Side-chain changes in a nanobody designed against a Rhodospirillales pyrophosphokinase

The target was 2-amino-4-hydroxy-6-hydroxymethyldihydropteridine pyrophosphokinase from Rhodospirillales.

Target sequence: MVRVYLALGGNLGDRHLSLETAIDRLQEHVVIDQQSGIYETAPMYVADQPAFLNMVVSGVTDLTPLALLDFLKRLESEIGRVPSVVNGPRQIDLDILFFGDTVLNSERLTLPHPRIAERAFVLVPLCDIAPDLIGPTEPLSISQLLAQVPGRDTVQPCV

Starting nanobody, numbered sequentially along the chain: QVQLQESGGGLVQAGGSLRLSCAASGTSFRIYVMGWYRQAPGKEREFVATIRLSGRTKYADSVKGRFTISRDNAKNTVYLQMNSLKPEDTAVYYCAVSLRILVNLRGEFDYWGQGTQVTVSS

Modelled complex:
């Protein structure tokens, strides 16, 4: 089994219920053993959307990277992703951040996720559970990346 | 701090029913998991039932079909309907809640109530 880190986010409907439903369903194929706090952030790309809830989980899976991607896409659809404008409103968004030390660059999947180092809403929750992690394509740890990322102050613990 | 107030315990004859309730207060954070545990004299605390924010439930094998857990999210209150009670159900019943989405059912809940006694006479 391989350790994976998954980002969860959503800004449509009952965001807490969407996160809880996603985590419950993820356990069909991922044995989750770490979870971050839940954070609220403003949407980055489309104005006038509700704020996101964001969190990160880690666990182990026996799925391949593409099989995991297929599973995550199915969950997004079943929980209610709306086919709309890119980065528009959605019930849940599920991303693979790391799949062990796998480096993959294909049409369907890039691993590690290409935008980890530039996203405070990923780095803040990821730092809750893996502050010392150094990914296969990055010289800095998660905590070091968090120290330099812009927009860190826009990511707040969800109350 | 989250405060938990259990109620509804008491003495009942075998085959009877009781309904337990537990209200959580003192937090603005979302309560993701609510549950019931029990401890009989001389035994370790054991899992009875949990209910998630979604309404998904899990039960110990010894209570399946007899006990029903439910929750009212607006009141942050969890209920345990206990039917067809047996003397072996005699225990102190504890309410538990988690502010985290995942919990270890072996008792890694964030907050616990003081318990309410249930006694089932033969």
């Amino acid at each position: 089994m391989v350790r994976v880190y998954l980002a969860l986010g959503g800004n449509l409907g009952d965001r807490h219920l969407s996160l809880e439903t996603a985590i419950d369903r993820l356990q069909e194929h991922v044995v989750i053993d770490q979870q971050s706090g839940i954070y609220e952030t403003a949407p980055m790309y489309v104005a006038d959307q509700p704020a996101f809830l964001n969190m990160v989980v880690s666990g182990v899976t026996d799925l391949t990277p593409l099989a995991l991607l297929d599973f995550l896409k199915r969950l997004e659809s079943e929980i209610g992703r709306v086919p709309s404008v890119v980065n528009g409103p959605r019930q849940i968004d599920l991303d693979i951040l790391f799949f062990g030390d796998t480096v993959l660059n294909s049409e369907r999947l890039t691993l590690p996720h290409p935008r980890i180092a530039e996203r405070a809403f990923v780095l803040v929750p990821l730092c809750d559970i893996a502050p010392d992690l150094i990914g296969p394509t990055e010289p800095l740890s998660i905590s070091q990346l968090l120290a330099q990322v812009p927009g860190r102050d826009t990511v707040q613990p969800c109350v | 701090q989250v405060q938990l107030q259990e109620s509804g315990g008491g003495l009942v004859q075998a085959g009877g029913s009781l309904r337990l309730s537990c209200a959580a207060s003192g937090t603005s954070f979302r309560i993701y998991v609510m549950g019931w545990y029990r401890q009989a004299p001389g035994k370790e605390r054991e899992f009875v039932a949990t209910i998630r924010l979604s309404g998904r439930t899990k039960y110990a094998d010894s209570v399946k079909g007899r006990f029903t857990i439910s929750r009212d999210n607006a009141k942050n209150t969890v209920y345990l309907q206990m039917n067809s009670l047996k003397p072996e159900d005699t225990a102190v019943y504890y309410c538990a809640v988690s502010l985290r989405i995942l919990v270890n059912l072996r008792g890694e809940f964030d907050y616990w109530g003081q318990g309410t006694q249930v006694t089932v006479s033969s």

All structures and binding outcomes below were predicted by computation, and none was measured experimentally.

(1) The predicted consequence of Arg30Phe, in the binder's CDR1, was a gain in complex formation. In the starting design, Arg30 formed a salt bridge with target Asp14 and lay against target His16, a helix residue. Phe30 gave up the salt bridge and kept the His16 contact. An aromatic ring may suit the histidine better than a flexible, charged chain does, and exposed salt bridges often contribute little because water competes for both partners. This variant became the parent, the best design so far and the basis for further changes.

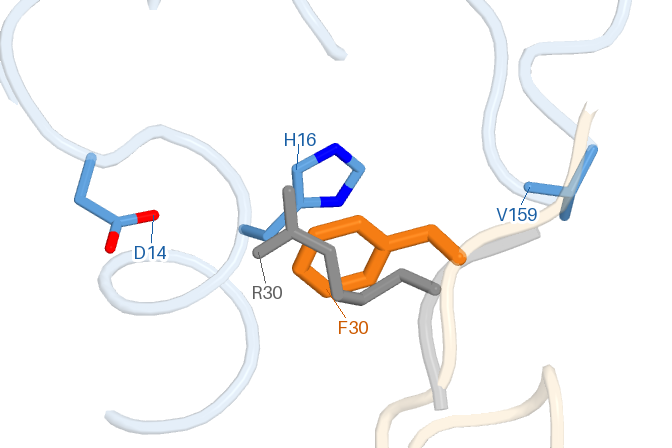
Arg30Phe near target Asp14, His16 and Val159, with the old side chain in gray, the new one in orange and the target's residues in blue. Only one of the repeated predictions is pictured each time, with dashes for its possible hydrogen bonds; the text counts only contacts that most of the models share.

(2) For Leu53Pro in CDR2 together with Arg100Lys in CDR3, the net result was much poorer predicted binding. In the parent, Leu53 rested against target His16 and Leu17 and made a backbone hydrogen bond to target Glu20, while Arg100 only grazed target Gln35. The variant could not be placed reliably on the target. Proline lacks a backbone NH and restricts loop shape, so it could have disturbed the bond to Glu20. The effect of Lys100 could not be separated from this, and both changes were discarded.

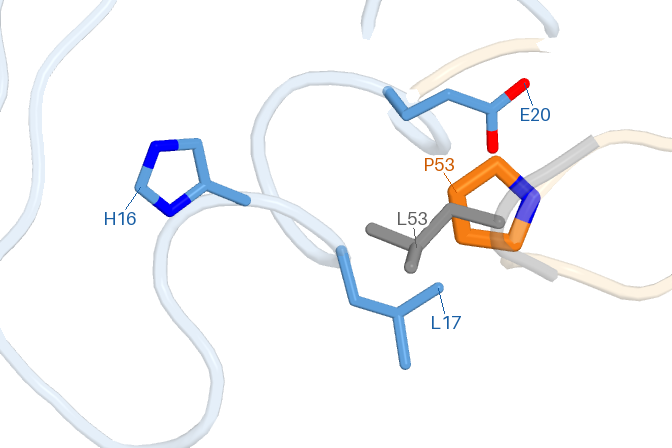
Leu53Pro, shown with target His16, Leu17 and Glu20.

(3) Relative to the parent, Ser28His in CDR1 combined with Arg100Pro made the predicted interaction far weaker. Both original residues were at the margin of the interface, with Ser28 brushing target Val159 and Arg100 brushing target Gln35. No dependable binding mode emerged for the variant, and those faint contacts did not explain so large a loss. Proline may have distorted CDR3 just before binder Ile101 and Leu102, whose backbones bonded to Gln35, although His28 could also have contributed. Neither change was kept.

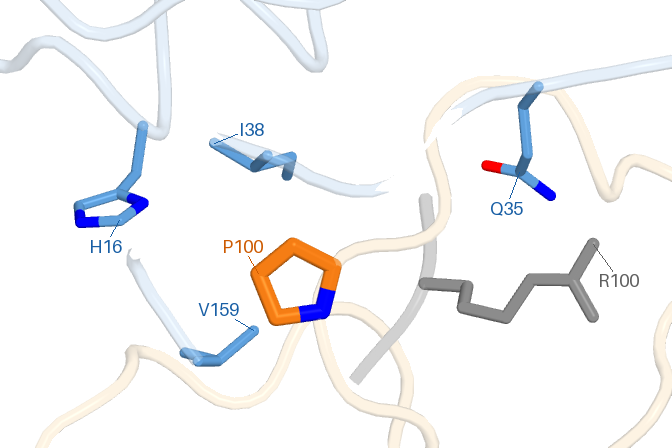
Arg100Pro, with the variant laid onto the parent's pose and target His16, Gln35, Ile38 and Val159 drawn.

(4) Once Lys58Glu was made in CDR2, the binder was predicted to grip the target more tightly than the parent did. Neither lysine nor glutamate at this position was in consistent contact with the target, so the contacts offered no explanation. The charge reversal may have acted indirectly, for example on the conformation of CDR2, which also carried Arg52 and Arg56. Glu58 was carried forward with Phe30 in the new parent.

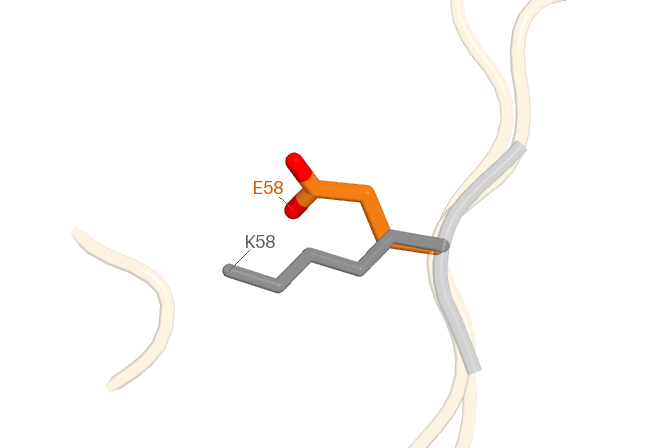
Lys58Glu, with no target residue close enough to be drawn.

(5) In the variant with Ser28Gly and Phe30Tyr, both in CDR1, predicted recognition of the target was about equal to that of the parent. Ser28 lay against target Val159 in this parent's model, and glycine reduced that contact to a glancing one. Tyr30 met target His16 as Phe30 had, and its hydroxyl added no hydrogen bond to the target. Unless the changes offset each other, this suggested that either aromatic ring served at position 30 and that the Ser28 side chain mattered little. The parent was retained.

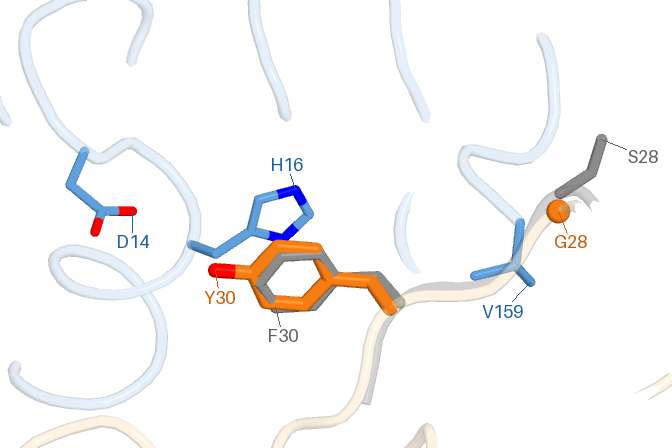
Phe30Tyr and Ser28Gly, shown with target Asp14, His16 and Val159.

(6) The effect of Arg100Ser on predicted complex formation was a large loss. Arginine and serine each made only marginal contact with target Gln35, so the direct contacts did not account for it. The long arginine side chain may have supported the shape of CDR3, or its positive charge may have favored approach to a site bearing target Glu20 and Asp24. This single change showed that position 100 was sensitive, which made it a plausible contributor to the losses in variants 2 and 3. Arg100 was kept.

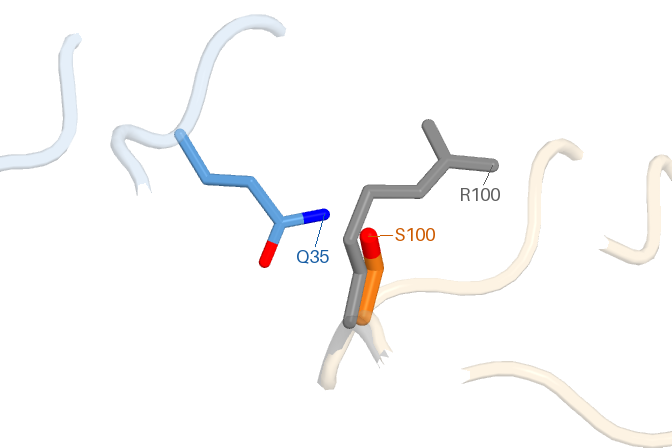
Arg100Ser beside target Gln35.

(7) Taken together, Arg56Lys in CDR2 and Leu102Ile in CDR3 left predicted binding essentially unaffected. Lys56 preserved the salt bridge that Arg56 had made with Asp24 on the target helix. Like leucine, Ile102 nestled against target Ile23, Ile32 and Gln35 and made a backbone hydrogen bond to Gln35, a strand residue. One change conserved charge and the other conserved size and hydrophobicity, consistent with the unchanged contacts. The pair offered no advantage and was not adopted.

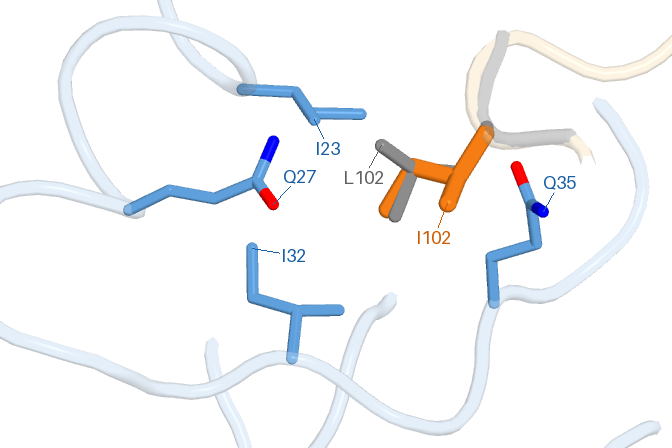
Leu102Ile, shown with target Ile23, Gln27, Ile32 and Gln35.

(8) Compared with the parent, Arg52Lys in CDR2 paired with Leu102Ile made the predicted interaction stronger. Arg52 had lain along target Glu20 and formed a salt bridge with target Asp24. Lys52 kept both interactions and also fitted closely against Asp24. Ile102 again reproduced the leucine contacts, and binder Arg100 settled more firmly against target Gln35. Because Ile102 had also appeared in the neutral variant 7, the slimmer lysine at position 52 was a plausible source of the gain, but neither change was tested alone. Both were carried forward, giving a parent with Phe30, Lys52, Glu58 and Ile102.

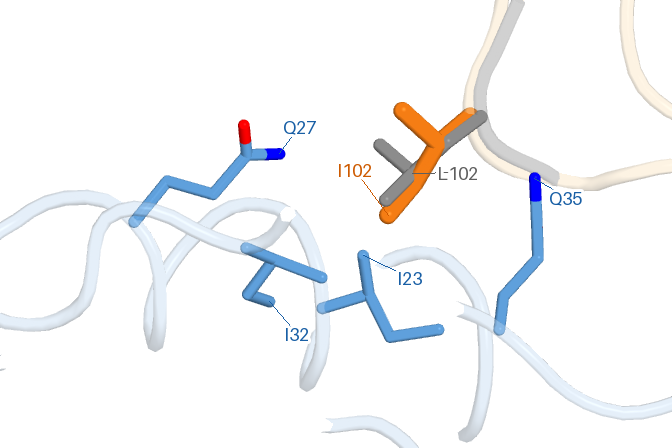
Leu102Ile in the variant that also carried Arg52Lys, with target Ile23, Gln27, Ile32 and Gln35 drawn.

(9) With Tyr32Gly in CDR1, the binder was expected to hold the target far more loosely than the parent did. Tyr32 had hydrogen-bonded to target His16 and rested against both His16 and Ile38, linking the helix to a neighboring loop. The glycine variant yielded no trustworthy model of the complex. Removing the side chain took away both the ring and its polar tip, and probably left a gap in the interface while making CDR1 more flexible. The change was rejected.

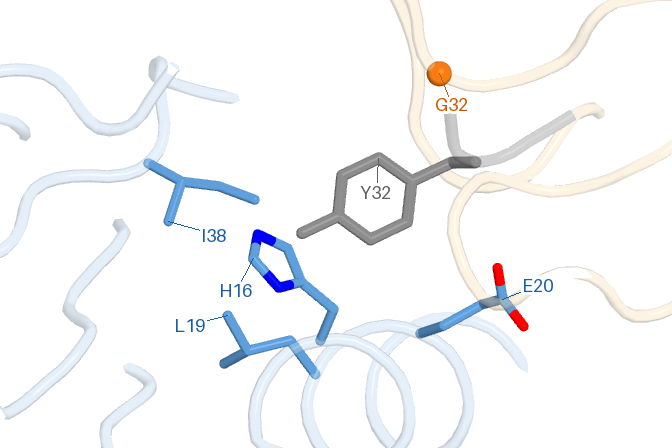
Tyr32Gly, shown with target His16, Leu19, Glu20 and Ile38.

(10) In the variant carrying Tyr32Leu and Arg56Asn, predicted recognition was much poorer than in the parent. Its position on the target was too uncertain for contacts to be assigned. Leucine offered hydrophobic bulk but could not supply the hydrogen bond from Tyr32 to target His16, and neutral asparagine could not replace the salt bridge from Arg56 to target Asp24. The loss was consistent with a need for tyrosine at position 32, a positive charge at position 56, or both. The parent was unchanged.

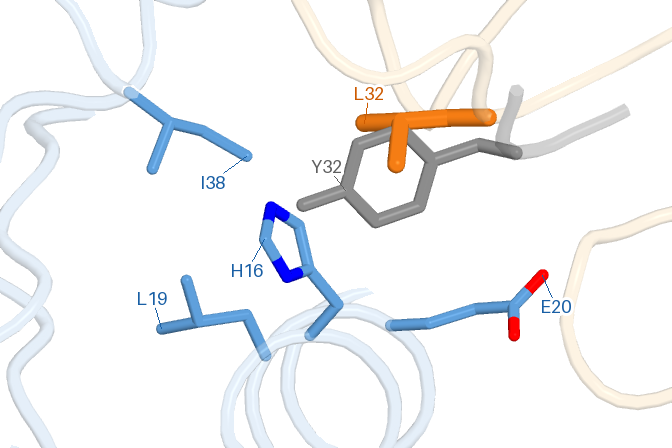
Tyr32Leu, shown with target His16, Leu19, Glu20 and Ile38.

(11) Ser28Asn made no appreciable difference to predicted complex formation. Ser28 only skimmed Val159, at the target's C-terminus, whereas the larger asparagine made fuller contact with it. Extra contact with a chain end, which is often mobile, apparently added little. Together with the glycine in variant 5, this suggested that position 28 tolerated small residues without contributing much. Ser28 remained in the parent.

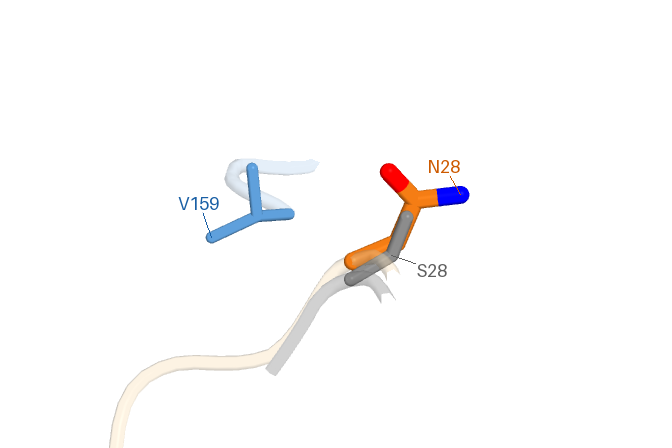
Ser28Asn beside target Val159.

(12) The overall result of Arg100Tyr was poorer predicted binding. Tyr100 lay against target Gln35, as Arg100 did in this parent, so no lost contact explained the decline. The loss was milder than with serine, although the two were tested on different parents. A large side chain may therefore have performed part of the arginine's role, with its charge or particular shape supplying the rest. Arg100 was again retained.

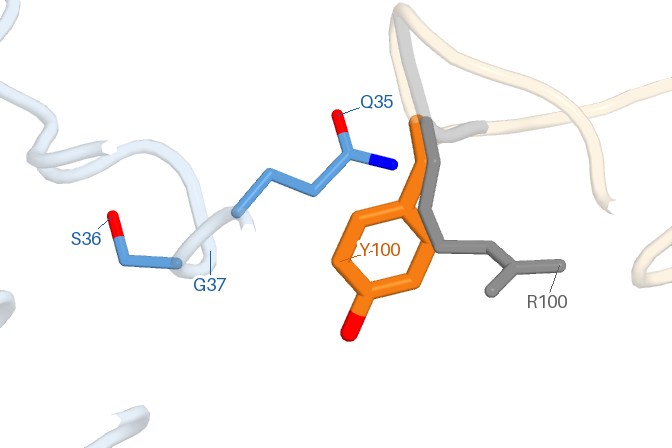
Arg100Tyr, shown with target Gln35, Ser36 and Gly37.

(13) Against the parent, Leu53Lys made the modelled interaction far weaker. Lys53 kept the leucine's contacts with target His16 and Leu17 and its backbone hydrogen bond to target Glu20. It also formed a salt bridge with target Asp14, and binder Phe30 gained contact with target Cys158, so the contacts alone did not explain the loss. A branched, nonpolar side chain probably covered His16 and Leu17 better than a charged one, which is costly to shield from water. As at position 30, a salt bridge to Asp14 accompanied the less favored residue. Leu53 was kept.

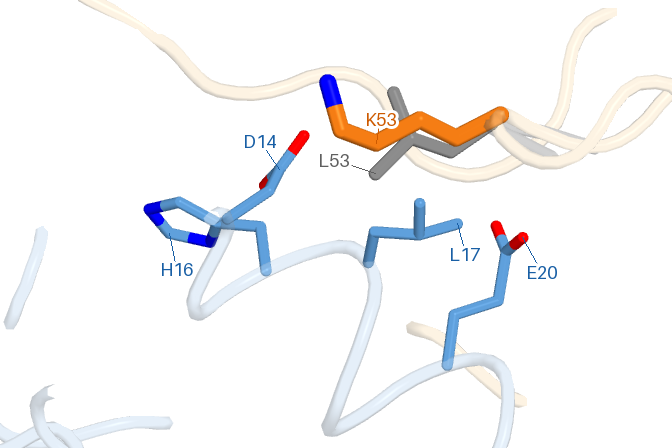
Leu53Lys, shown with target Asp14, His16, Leu17 and Glu20.

(14) After Ile102Trp was introduced, the binder's predicted grip on the target was much looser than the parent's. Trp102 kept the backbone hydrogen bond to target Gln35 but lost the close fit that isoleucine had against target Ile23, Ile32 and Gln35. The salt bridge between binder Arg56 and target Asp24 also disappeared. The indole ring was probably too large for a patch between helix and strand that accepted both leucine and isoleucine, and it may have shifted the neighboring CDR2. The change was discarded.

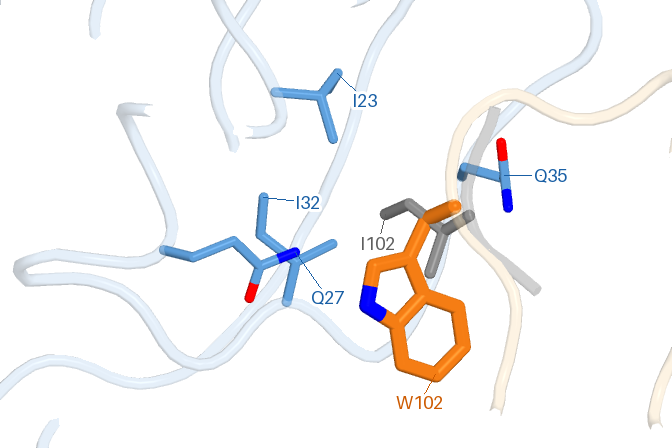
Ile102Trp, shown with target Ile23, Gln27, Ile32 and Gln35.

(15) In the Ser54Asn variant, changed in CDR2, predicted recognition of the target was poorer than in the parent. Ser54 had hydrogen-bonded to target Glu20 through both its backbone and its side chain. Asn54 kept the backbone bond, but its longer side chain bonded to target Asp24 instead, and binder Arg56 lost its salt bridge to that residue. Asparagine thus appeared to weaken the hold on Glu20 while competing with Arg56 for Asp24. Ser54 was retained.

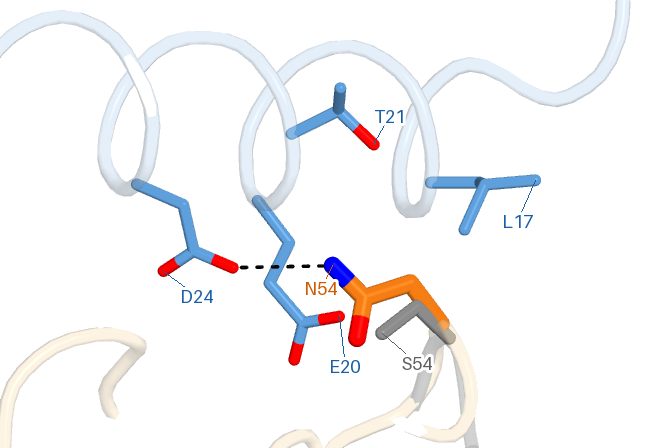
Ser54Asn, shown with target Leu17, Glu20, Thr21 and Asp24.

(16) For Lys52Ala, the computed outcome was a large loss in complex formation. Lys52 had lain against target Glu20 and Asp24 and formed a salt bridge with Asp24, whereas alanine scarcely reached Glu20. Since arginine and lysine had both made the salt bridge, this acidic face of the helix appeared to need a long, positively charged side chain. The change was not adopted.

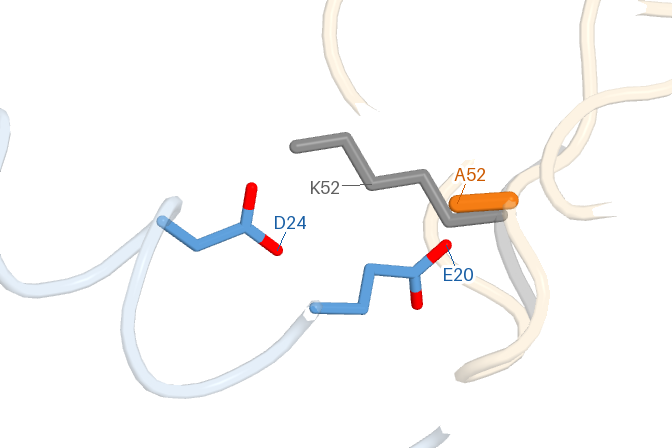
Lys52Ala, shown with target Glu20 and Asp24.

The best design overall was variant 8, which carried Arg30Phe, Arg52Lys, Lys58Glu and Leu102Ile. It was predicted to bind far better than the starting nanobody, and its interface was modelled with confidence.

Final sequence: QVQLQESGGGLVQAGGSLRLSCAASGTSFFIYVMGWYRQAPGKEREFVATIKLSGRTEYADSVKGRFTISRDNAKNTVYLQMNSLKPEDTAVYYCAVSLRIIVNLRGEFDYWGQGTQVTVSS

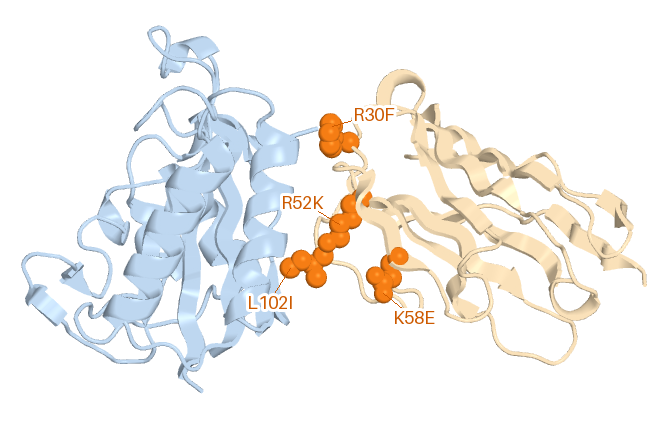
The whole final complex, with the target in pale blue, the binder in pale orange and the side chains that differ from the start as orange spheres.

Overall, the predictions favored a binder that covered the target helix from His16 to Asp24 and the adjacent strand. Around target His16, they favored an aromatic residue at binder position 30, a hydrogen-bonding tyrosine at 32 and a nonpolar leucine at 53. Target Glu20 and Asp24 were best matched by a small serine at 54 and positive charges at 52 and 56, with lysine at 52 in the best design and either arginine or lysine apparently acceptable at 56.

In CDR3, the predictions favored isoleucine or leucine at 102, against target Ile23 and Ile32. Binder Ile101 was never varied, but it contacted target Leu19, Glu20, Ile23, Ile38 and Met55, and both it and residue 102 made backbone hydrogen bonds to target Gln35. Arginine at 100 and glutamate at 58 were preferred for reasons the contacts did not reveal.

The predictions disfavored removing the long or aromatic side chains at binder positions 32, 52 and 100, placing lysine at 53, and enlarging 54 to asparagine or 102 to tryptophan. Prolines in CDR2 and CDR3 occurred only in paired changes, but both pairs fared badly. Neither a salt bridge to target Asp14 nor fuller contact with target Val159 brought a predicted benefit.